Client: Here are the two sequences.

The target, acetolactate synthase from Jannaschia, possibly just one domain: MIRVAALLLAVATPVVAQETIPSGQALVLWEVMWERIEGGGTQAVLRFIAPGVAREGGTVGPEAALTDLDWLCATHAVPLSRLPAARADSVVITMMDRPVPRGVTDPDATQYFGLYTIENGECSPEDY

The starting nanobody: QVQLVETGGGSVQAGDSLTLSCAASERISRFLFIGWYRQVPGKEREPVAALIIASGRANYADSVEGRFTISRDNAKNTMYLRMSSLKPEDTAVYYCAAVTRRGGDPPEDYWGQGTQVTVSS

Backbone model:
Amino acid sequence: MIRVAALLLAVATPVVAQETIPSGQALVLWEVMWERIEGGGTQAVLRFIAPGVAREGGTVGPEAALTDLDWLCATHAVPLSRLPAARADSVVITMMDRPVPRGVTDPDATQYFGLYTIENGECSPEDY
Amino acid sequence: QVQLVETGGGSVQAGDSLTLSCAASERISRFLFIGWYRQVPGKEREPVAALIIASGRANYADSVEGRFTISRDNAKNTMYLRMSSLKPEDTAVYYCAAVTRRGGDPPEDYWGQGTQVTVSS
């Protein structure tokens, strides 16, 4: 007796990216700038408004804000850096609870920032 | 998907003014940013000016700050670059480009065909 076995292999492995920012906070890309770096190359500065990081009334603390910065580098800075219109070799990401113009000090505003290099499509945090 | 059409290029003398236009097939308010880039033969395309849509802020390259002004007319879906005090070193092909992001998708850029600006001494 001959058995006919239909070989069905249903392997569905969805590629799931983190779709929401880790803290769950709302934020808006407010400003993008490109600056030349010492020694050549281009640095992008991505400035976000994130009311959730406010010292008063905010729900996002320092640790969560720093985790969010890493996520923003991977999800915003890396894809932008690959576009000819937005190419950059490194990125500064800033989160502000309110609009603070670049180069202006506002002691009432809360800001977090991270400096990253982008190599092979991956963010590497940098110390300053 | 997004179409950008530049107009307004041409030949002018040093010290003259020229205005470039970039007409978009979508509302400019839906972009992350839109701007002007230029390319001199033998060099890479470089940013000249960008308008950040969420903030309404304009960024300029150091070489053009104070001489060039980016603006928009939302009703016409058109962005402008007003170039004044033109110099021979402003001679290039000028491109309009827009960056957009839809939902959770990666951002995409869209480019015009370019318009030649030539500044004679």

Where do they meet?

Consultant: Numbering each chain sequentially, with no antibody scheme, the nanobody's CDR2 lies along a target strand from Trp30 to Trp34. CDR3 covers a helix bearing target His76, Pro79 and Leu80, and joins framework residues against the loop from Leu83 to Ala86. Every structure and binding outcome here is computed, not measured.

Client: Each round swaps nanobody residues in the incumbent, the best design so far. What happens with F33V and I52W?

Consultant: Predicted affinity falls sharply, and the model finds no reliable pose. In the incumbent, CDR1's Phe33 rests on target Trp34 and Ala86, and CDR2's Ile52 on target Trp30, Glu31 and Val32. Valine may leave a gap, or tryptophan may crowd the strand; either could be responsible.

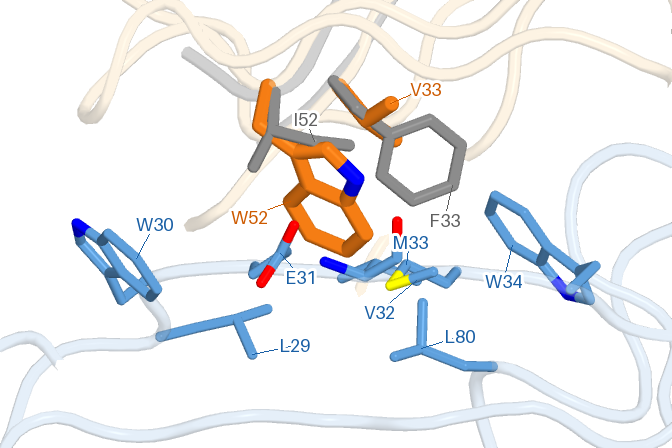
F33V and I52W overlaid on the incumbent's pose near target Trp30 to Trp34, with old side chains gray, new ones orange and target residues blue. These views use one predicted model apiece and draw its polar contacts as dashes; the text follows the consensus of the predictions, so the two can differ.

Client: And I52S with V99A?

Consultant: That pair comes out far behind in the prediction, with no dependable placement. Both swaps remove hydrophobic bulk, one against the target strand and one in CDR3, where Val99 only grazes target Leu80, Leu83 and Ala85. Their effects cannot be separated here.

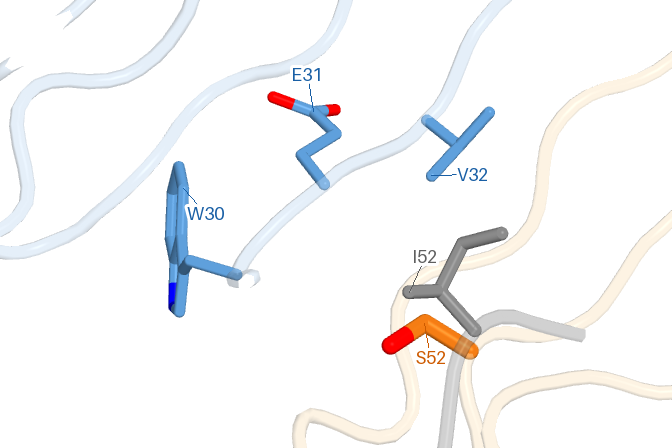
I52S overlaid on the incumbent's pose beside target Trp30, Glu31 and Val32.

Client: What about S55P and R57G in CDR2?

Consultant: They are expected to reduce affinity greatly, leaving the pose uncertain. Ser55 hydrogen-bonds to the backbone of target Trp30, while Arg57 lies against that residue and forms a salt bridge with target Glu31. Proline cannot donate a hydrogen bond and glycine has no charged side chain, so either loss could matter.

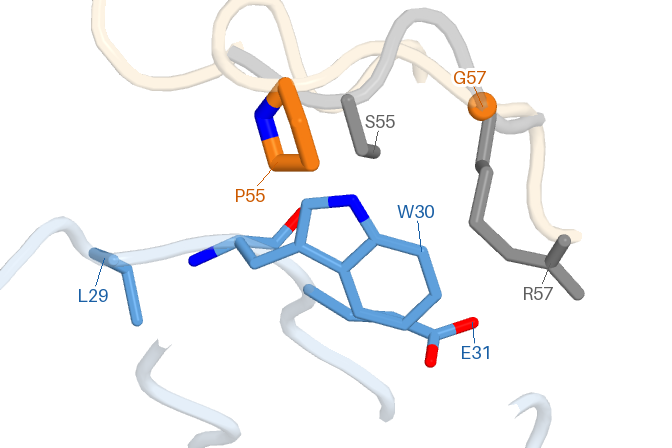
S55P and R57G overlaid on the incumbent's pose near target Leu29, Trp30 and Glu31.

Client: How does F33Y fare alone?

Consultant: The variant is much less likely to bind, by the model, which cannot place it confidently. Tyrosine adds just a hydroxyl to the ring that meets target Trp34 and Ala86. That nonpolar spot may lack the room or a hydrogen-bonding partner for it.

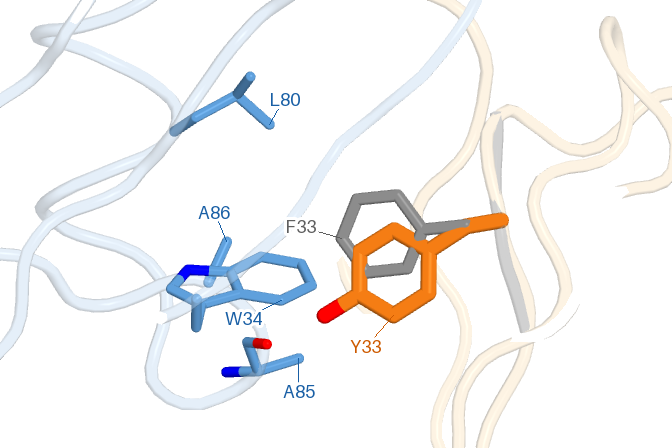
F33Y overlaid on the incumbent's pose among target Trp34, Leu80, Ala85 and Ala86.

Client: And F33A?

Consultant: It is predicted to diminish binding severely, again without a trustworthy pose. A methyl group presumably cannot replace the ring's packing on target Trp34 and Ala86. Together with tyrosine, this suggests a close fit to phenylalanine.

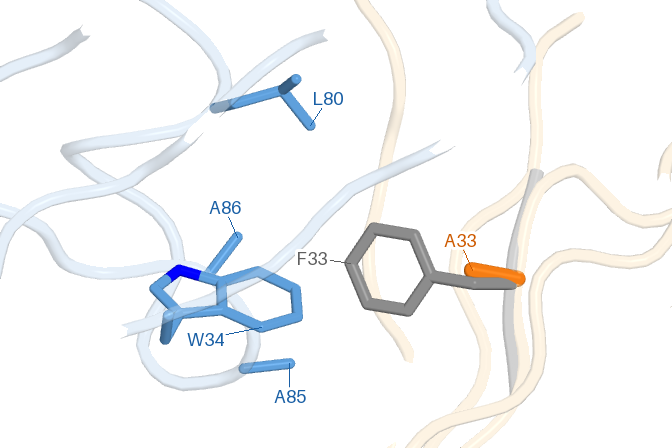
F33A overlaid on the incumbent's pose near target Trp34, Ala85 and Ala86.

Client: What does R101F do in CDR3?

Consultant: Predicted affinity rises, making this the incumbent. Arg101 touches target His76 and hydrogen-bonds to the backbone of target Thr75. Phenylalanine gives up that bond but keeps His76 and adds Pro79 and Leu80. Covering this largely hydrophobic helix face seems worth more than the polar link.

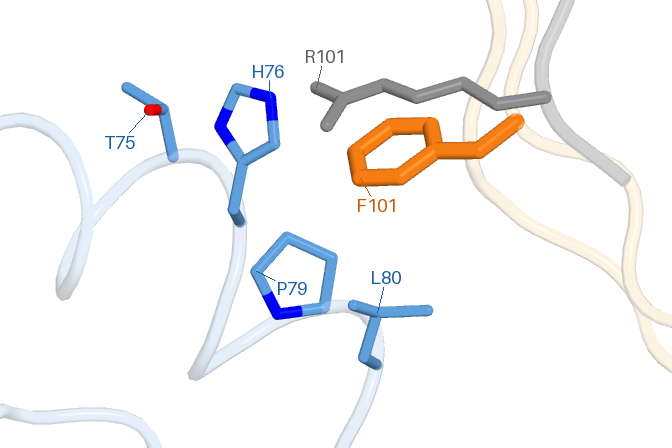
R101F beside target Thr75, His76, Pro79 and Leu80.

Client: With Phe101 in place, what does F33A do?

Consultant: It comes out far behind in the prediction, with no settled pose. Phe33 now lies against target Val32 and Trp34, and the added helix packing apparently cannot make up for removing that ring.

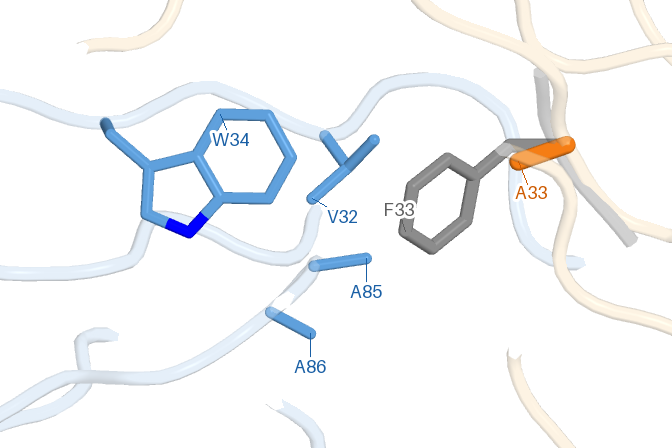
F33A overlaid on the incumbent's pose near target Val32, Trp34, Ala85 and Ala86.

Client: How about N59Q in CDR2?

Consultant: This swap is expected to enhance affinity and is carried forward. Asn59 touches target Met33 and hydrogen-bonds to the backbone of Val32. Glutamine, one carbon longer, keeps Met33, moves the bond to Trp34's backbone and packs on Trp34 too, so reach may explain the gain.

Other contacts shift as well. Nanobody Leu32, Phe33 and Ala54 pick up target Val32, Ala86 and Trp30, respectively. Nanobody Pro47 and Ile52 leave target Trp34 and Leu29, and Ser55 loses its bond to the Trp30 backbone.

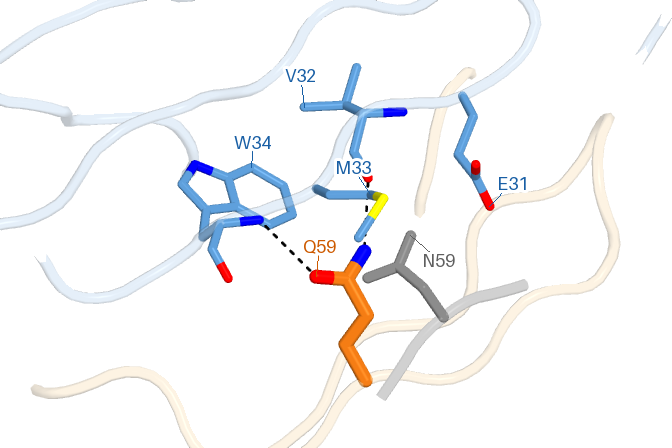
N59Q along target Glu31, Val32, Met33 and Trp34.

Client: What follows from F101Y with D109G, both in CDR3?

Consultant: Predicted affinity falls steeply, and no convincing pose emerges. Tyrosine adds a hydroxyl where Phe101 meets target His76 and Leu80. Glycine removes the side chain of Asp109, a residue that rests on target Leu83 and Ala85 and hydrogen-bonds to Ala85's backbone. Neither swap can be singled out.

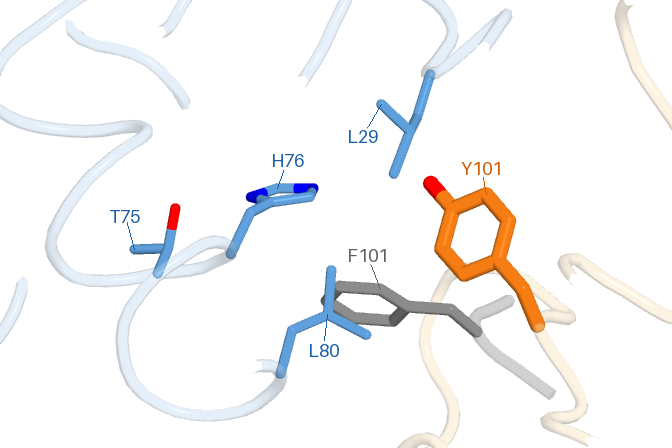
F101Y overlaid on the incumbent's pose near target Leu29, Thr75, His76 and Leu80.

Client: And A54G in CDR2?

Consultant: The prediction is essentially unchanged, so the incumbent stays. Ala54 sits against target Trp30, whereas glycine only brushes it. That methyl contact appears to contribute little.

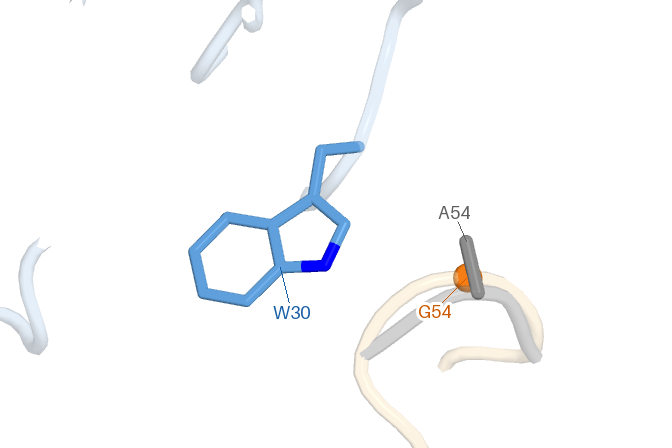
A54G next to target Trp30.

Client: What about S55F with R57K?

Consultant: The pair is predicted to diminish binding greatly and yields no reliable pose. Ser55 now touches target Trp30 and hydrogen-bonds to Glu31, while Arg57 lies on target Glu31 and Met33. Phenylalanine brings bulk and no hydroxyl; lysine keeps the charge but lacks arginine's flat guanidinium group. Either might spoil the fit.

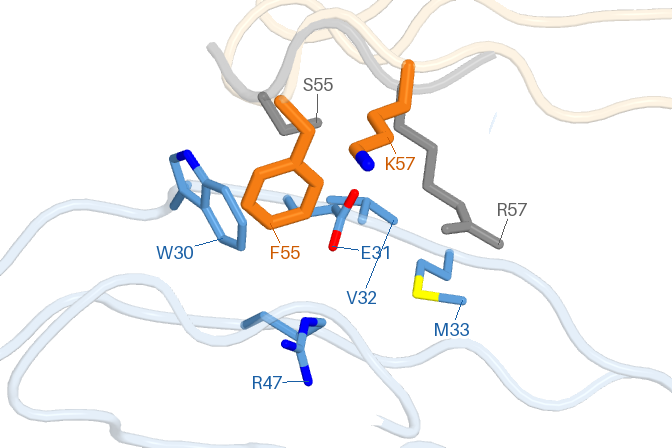
S55F and R57K overlaid on the incumbent's pose near target Trp30, Glu31, Met33 and Arg47.

Client: How does D109Y do?

Consultant: By the model, it is far less likely to bind, and its placement is uncertain. Compact Asp109 fits against target Leu83 and Ala85, hydrogen-bonding to the latter's backbone. A large ring probably cannot reproduce that arrangement.

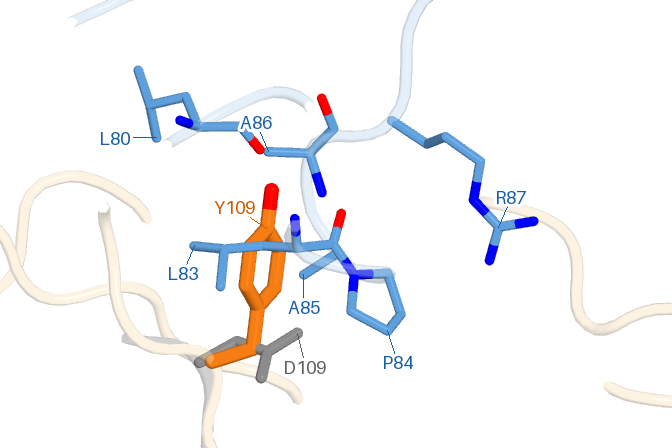
D109Y overlaid on the incumbent's pose beside the target loop from Leu83 to Arg87.

Client: And P107T, also in CDR3?

Consultant: It is expected to reduce affinity substantially. Pro107 nestles against target Pro79, Leu80 and Leu83, while threonine merely skims Leu83. New contacts from nanobody Phe33, Val99 and Phe101 to target Ala85, Leu83 and Leu29, respectively, do not compensate. Proline likely supplies both a nonpolar surface and loop stiffness.

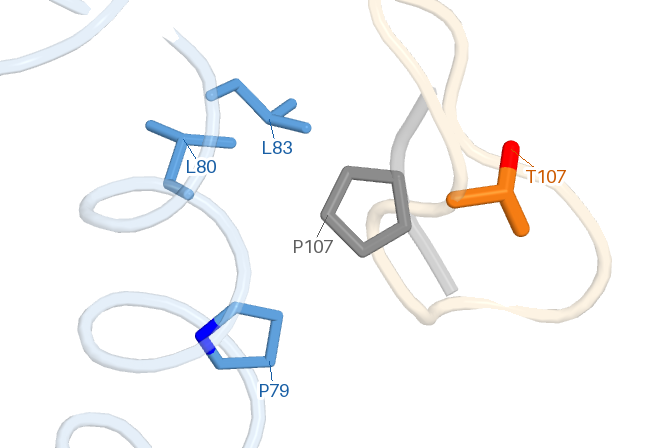
P107T facing target Pro79, Leu80 and Leu83.

Client: What does A58G do in CDR2?

Consultant: It comes out behind in the prediction. Neither residue has a steady target contact, so the effect looks indirect. Nanobody Ser55 loses its packing and hydrogen bond with target Glu31, and nanobody Leu32 leaves target Val32, although Val99 gains target Leu83. Glycine's flexibility may loosen CDR2.

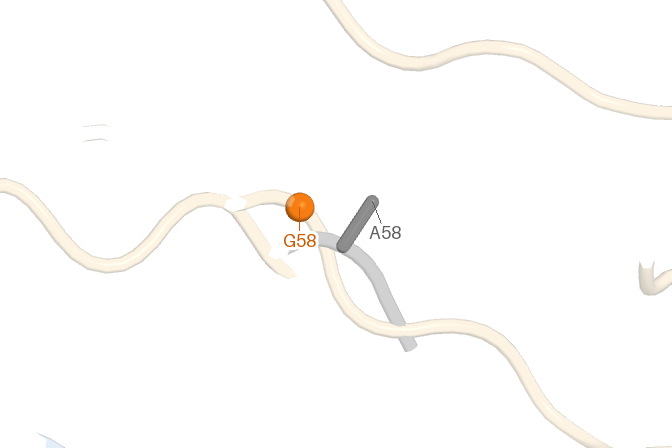
A58G, with no target residue close enough to be drawn.

Client: And I52S with G103L?

Consultant: Predicted affinity rises, and this variant becomes the incumbent. Ser52 keeps isoleucine's contact with target Glu31 and adds a hydrogen bond to Val32's backbone. In CDR3, Gly103 has no lasting contact, whereas leucine reaches target Leu27 and His76. Nanobody Gly104 gains a backbone hydrogen bond to His76, and Phe101 trades target Leu80 for Leu29 and Phe48.

Both the new bonds and the wider hydrophobic cover could help, so neither swap gets sole credit. The earlier loss with I52S may therefore reflect V99A or the different background.

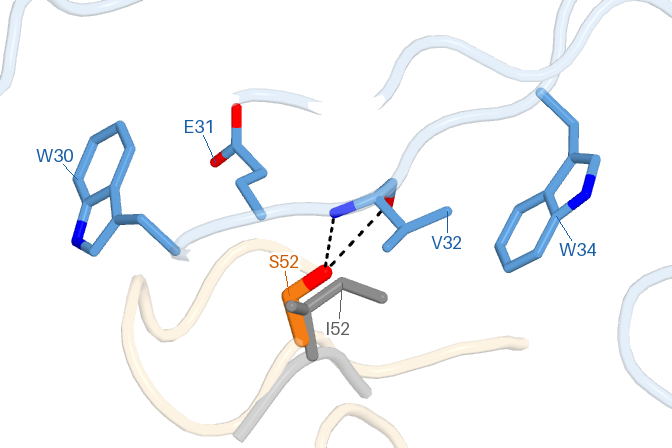
I52S beside target Trp30, Glu31, Val32 and Trp34.

Client: Which design is best overall?

Consultant: The one carrying I52S, N59Q, R101F and G103L. It comes out far ahead of the start in the prediction, with a confidently modelled interface.

Its sequence is: QVQLVETGGGSVQAGDSLTLSCAASERISRFLFIGWYRQVPGKEREPVAALSIASGRAQYADSVEGRFTISRDNAKNTMYLRMSSLKPEDTAVYYCAAVTFRLGDPPEDYWGQGTQVTVSS

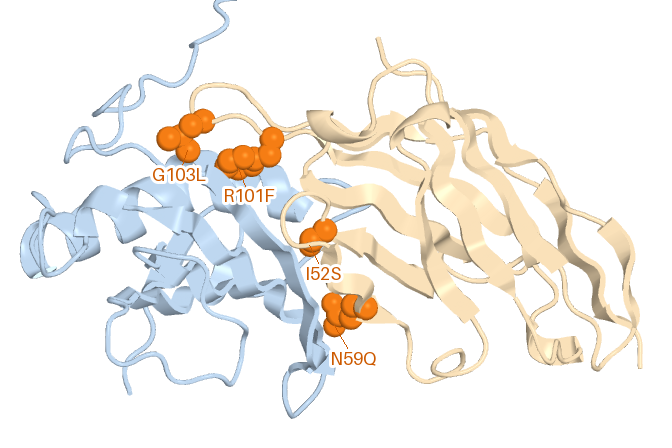
The final complex, with the target pale blue, the nanobody pale orange and side chains that differ from the start as orange spheres.

Client: So what does this target want from a binder?

Consultant: Along the target strand, the predictions favor nanobody Phe33 against Trp34, with polar CDR2 residues bonding to the exposed backbone: Gln59 to Trp34, Ser55 to Trp30 and, alongside Leu103, Ser52 to Val32. Arg57 stays beside target Glu31, though it and Ser55 are only changed together.

Around the target helix they favor hydrophobic side chains: Phe101 and Leu103 by His76, and Pro107 on Pro79, Leu80 and Leu83. At the target loop, the best design keeps compact Asp109 bonded to Ala85's backbone, supported by framework Tyr37 and Trp111, which are never varied.

The predictions argue against shrinking Phe33 or giving it a hydroxyl, against threonine at 107 and against tyrosine at 109. Glycine is tolerated at 54 but disfavored at 58, where a residue with no steady target contact still seems to hold its neighbors in place.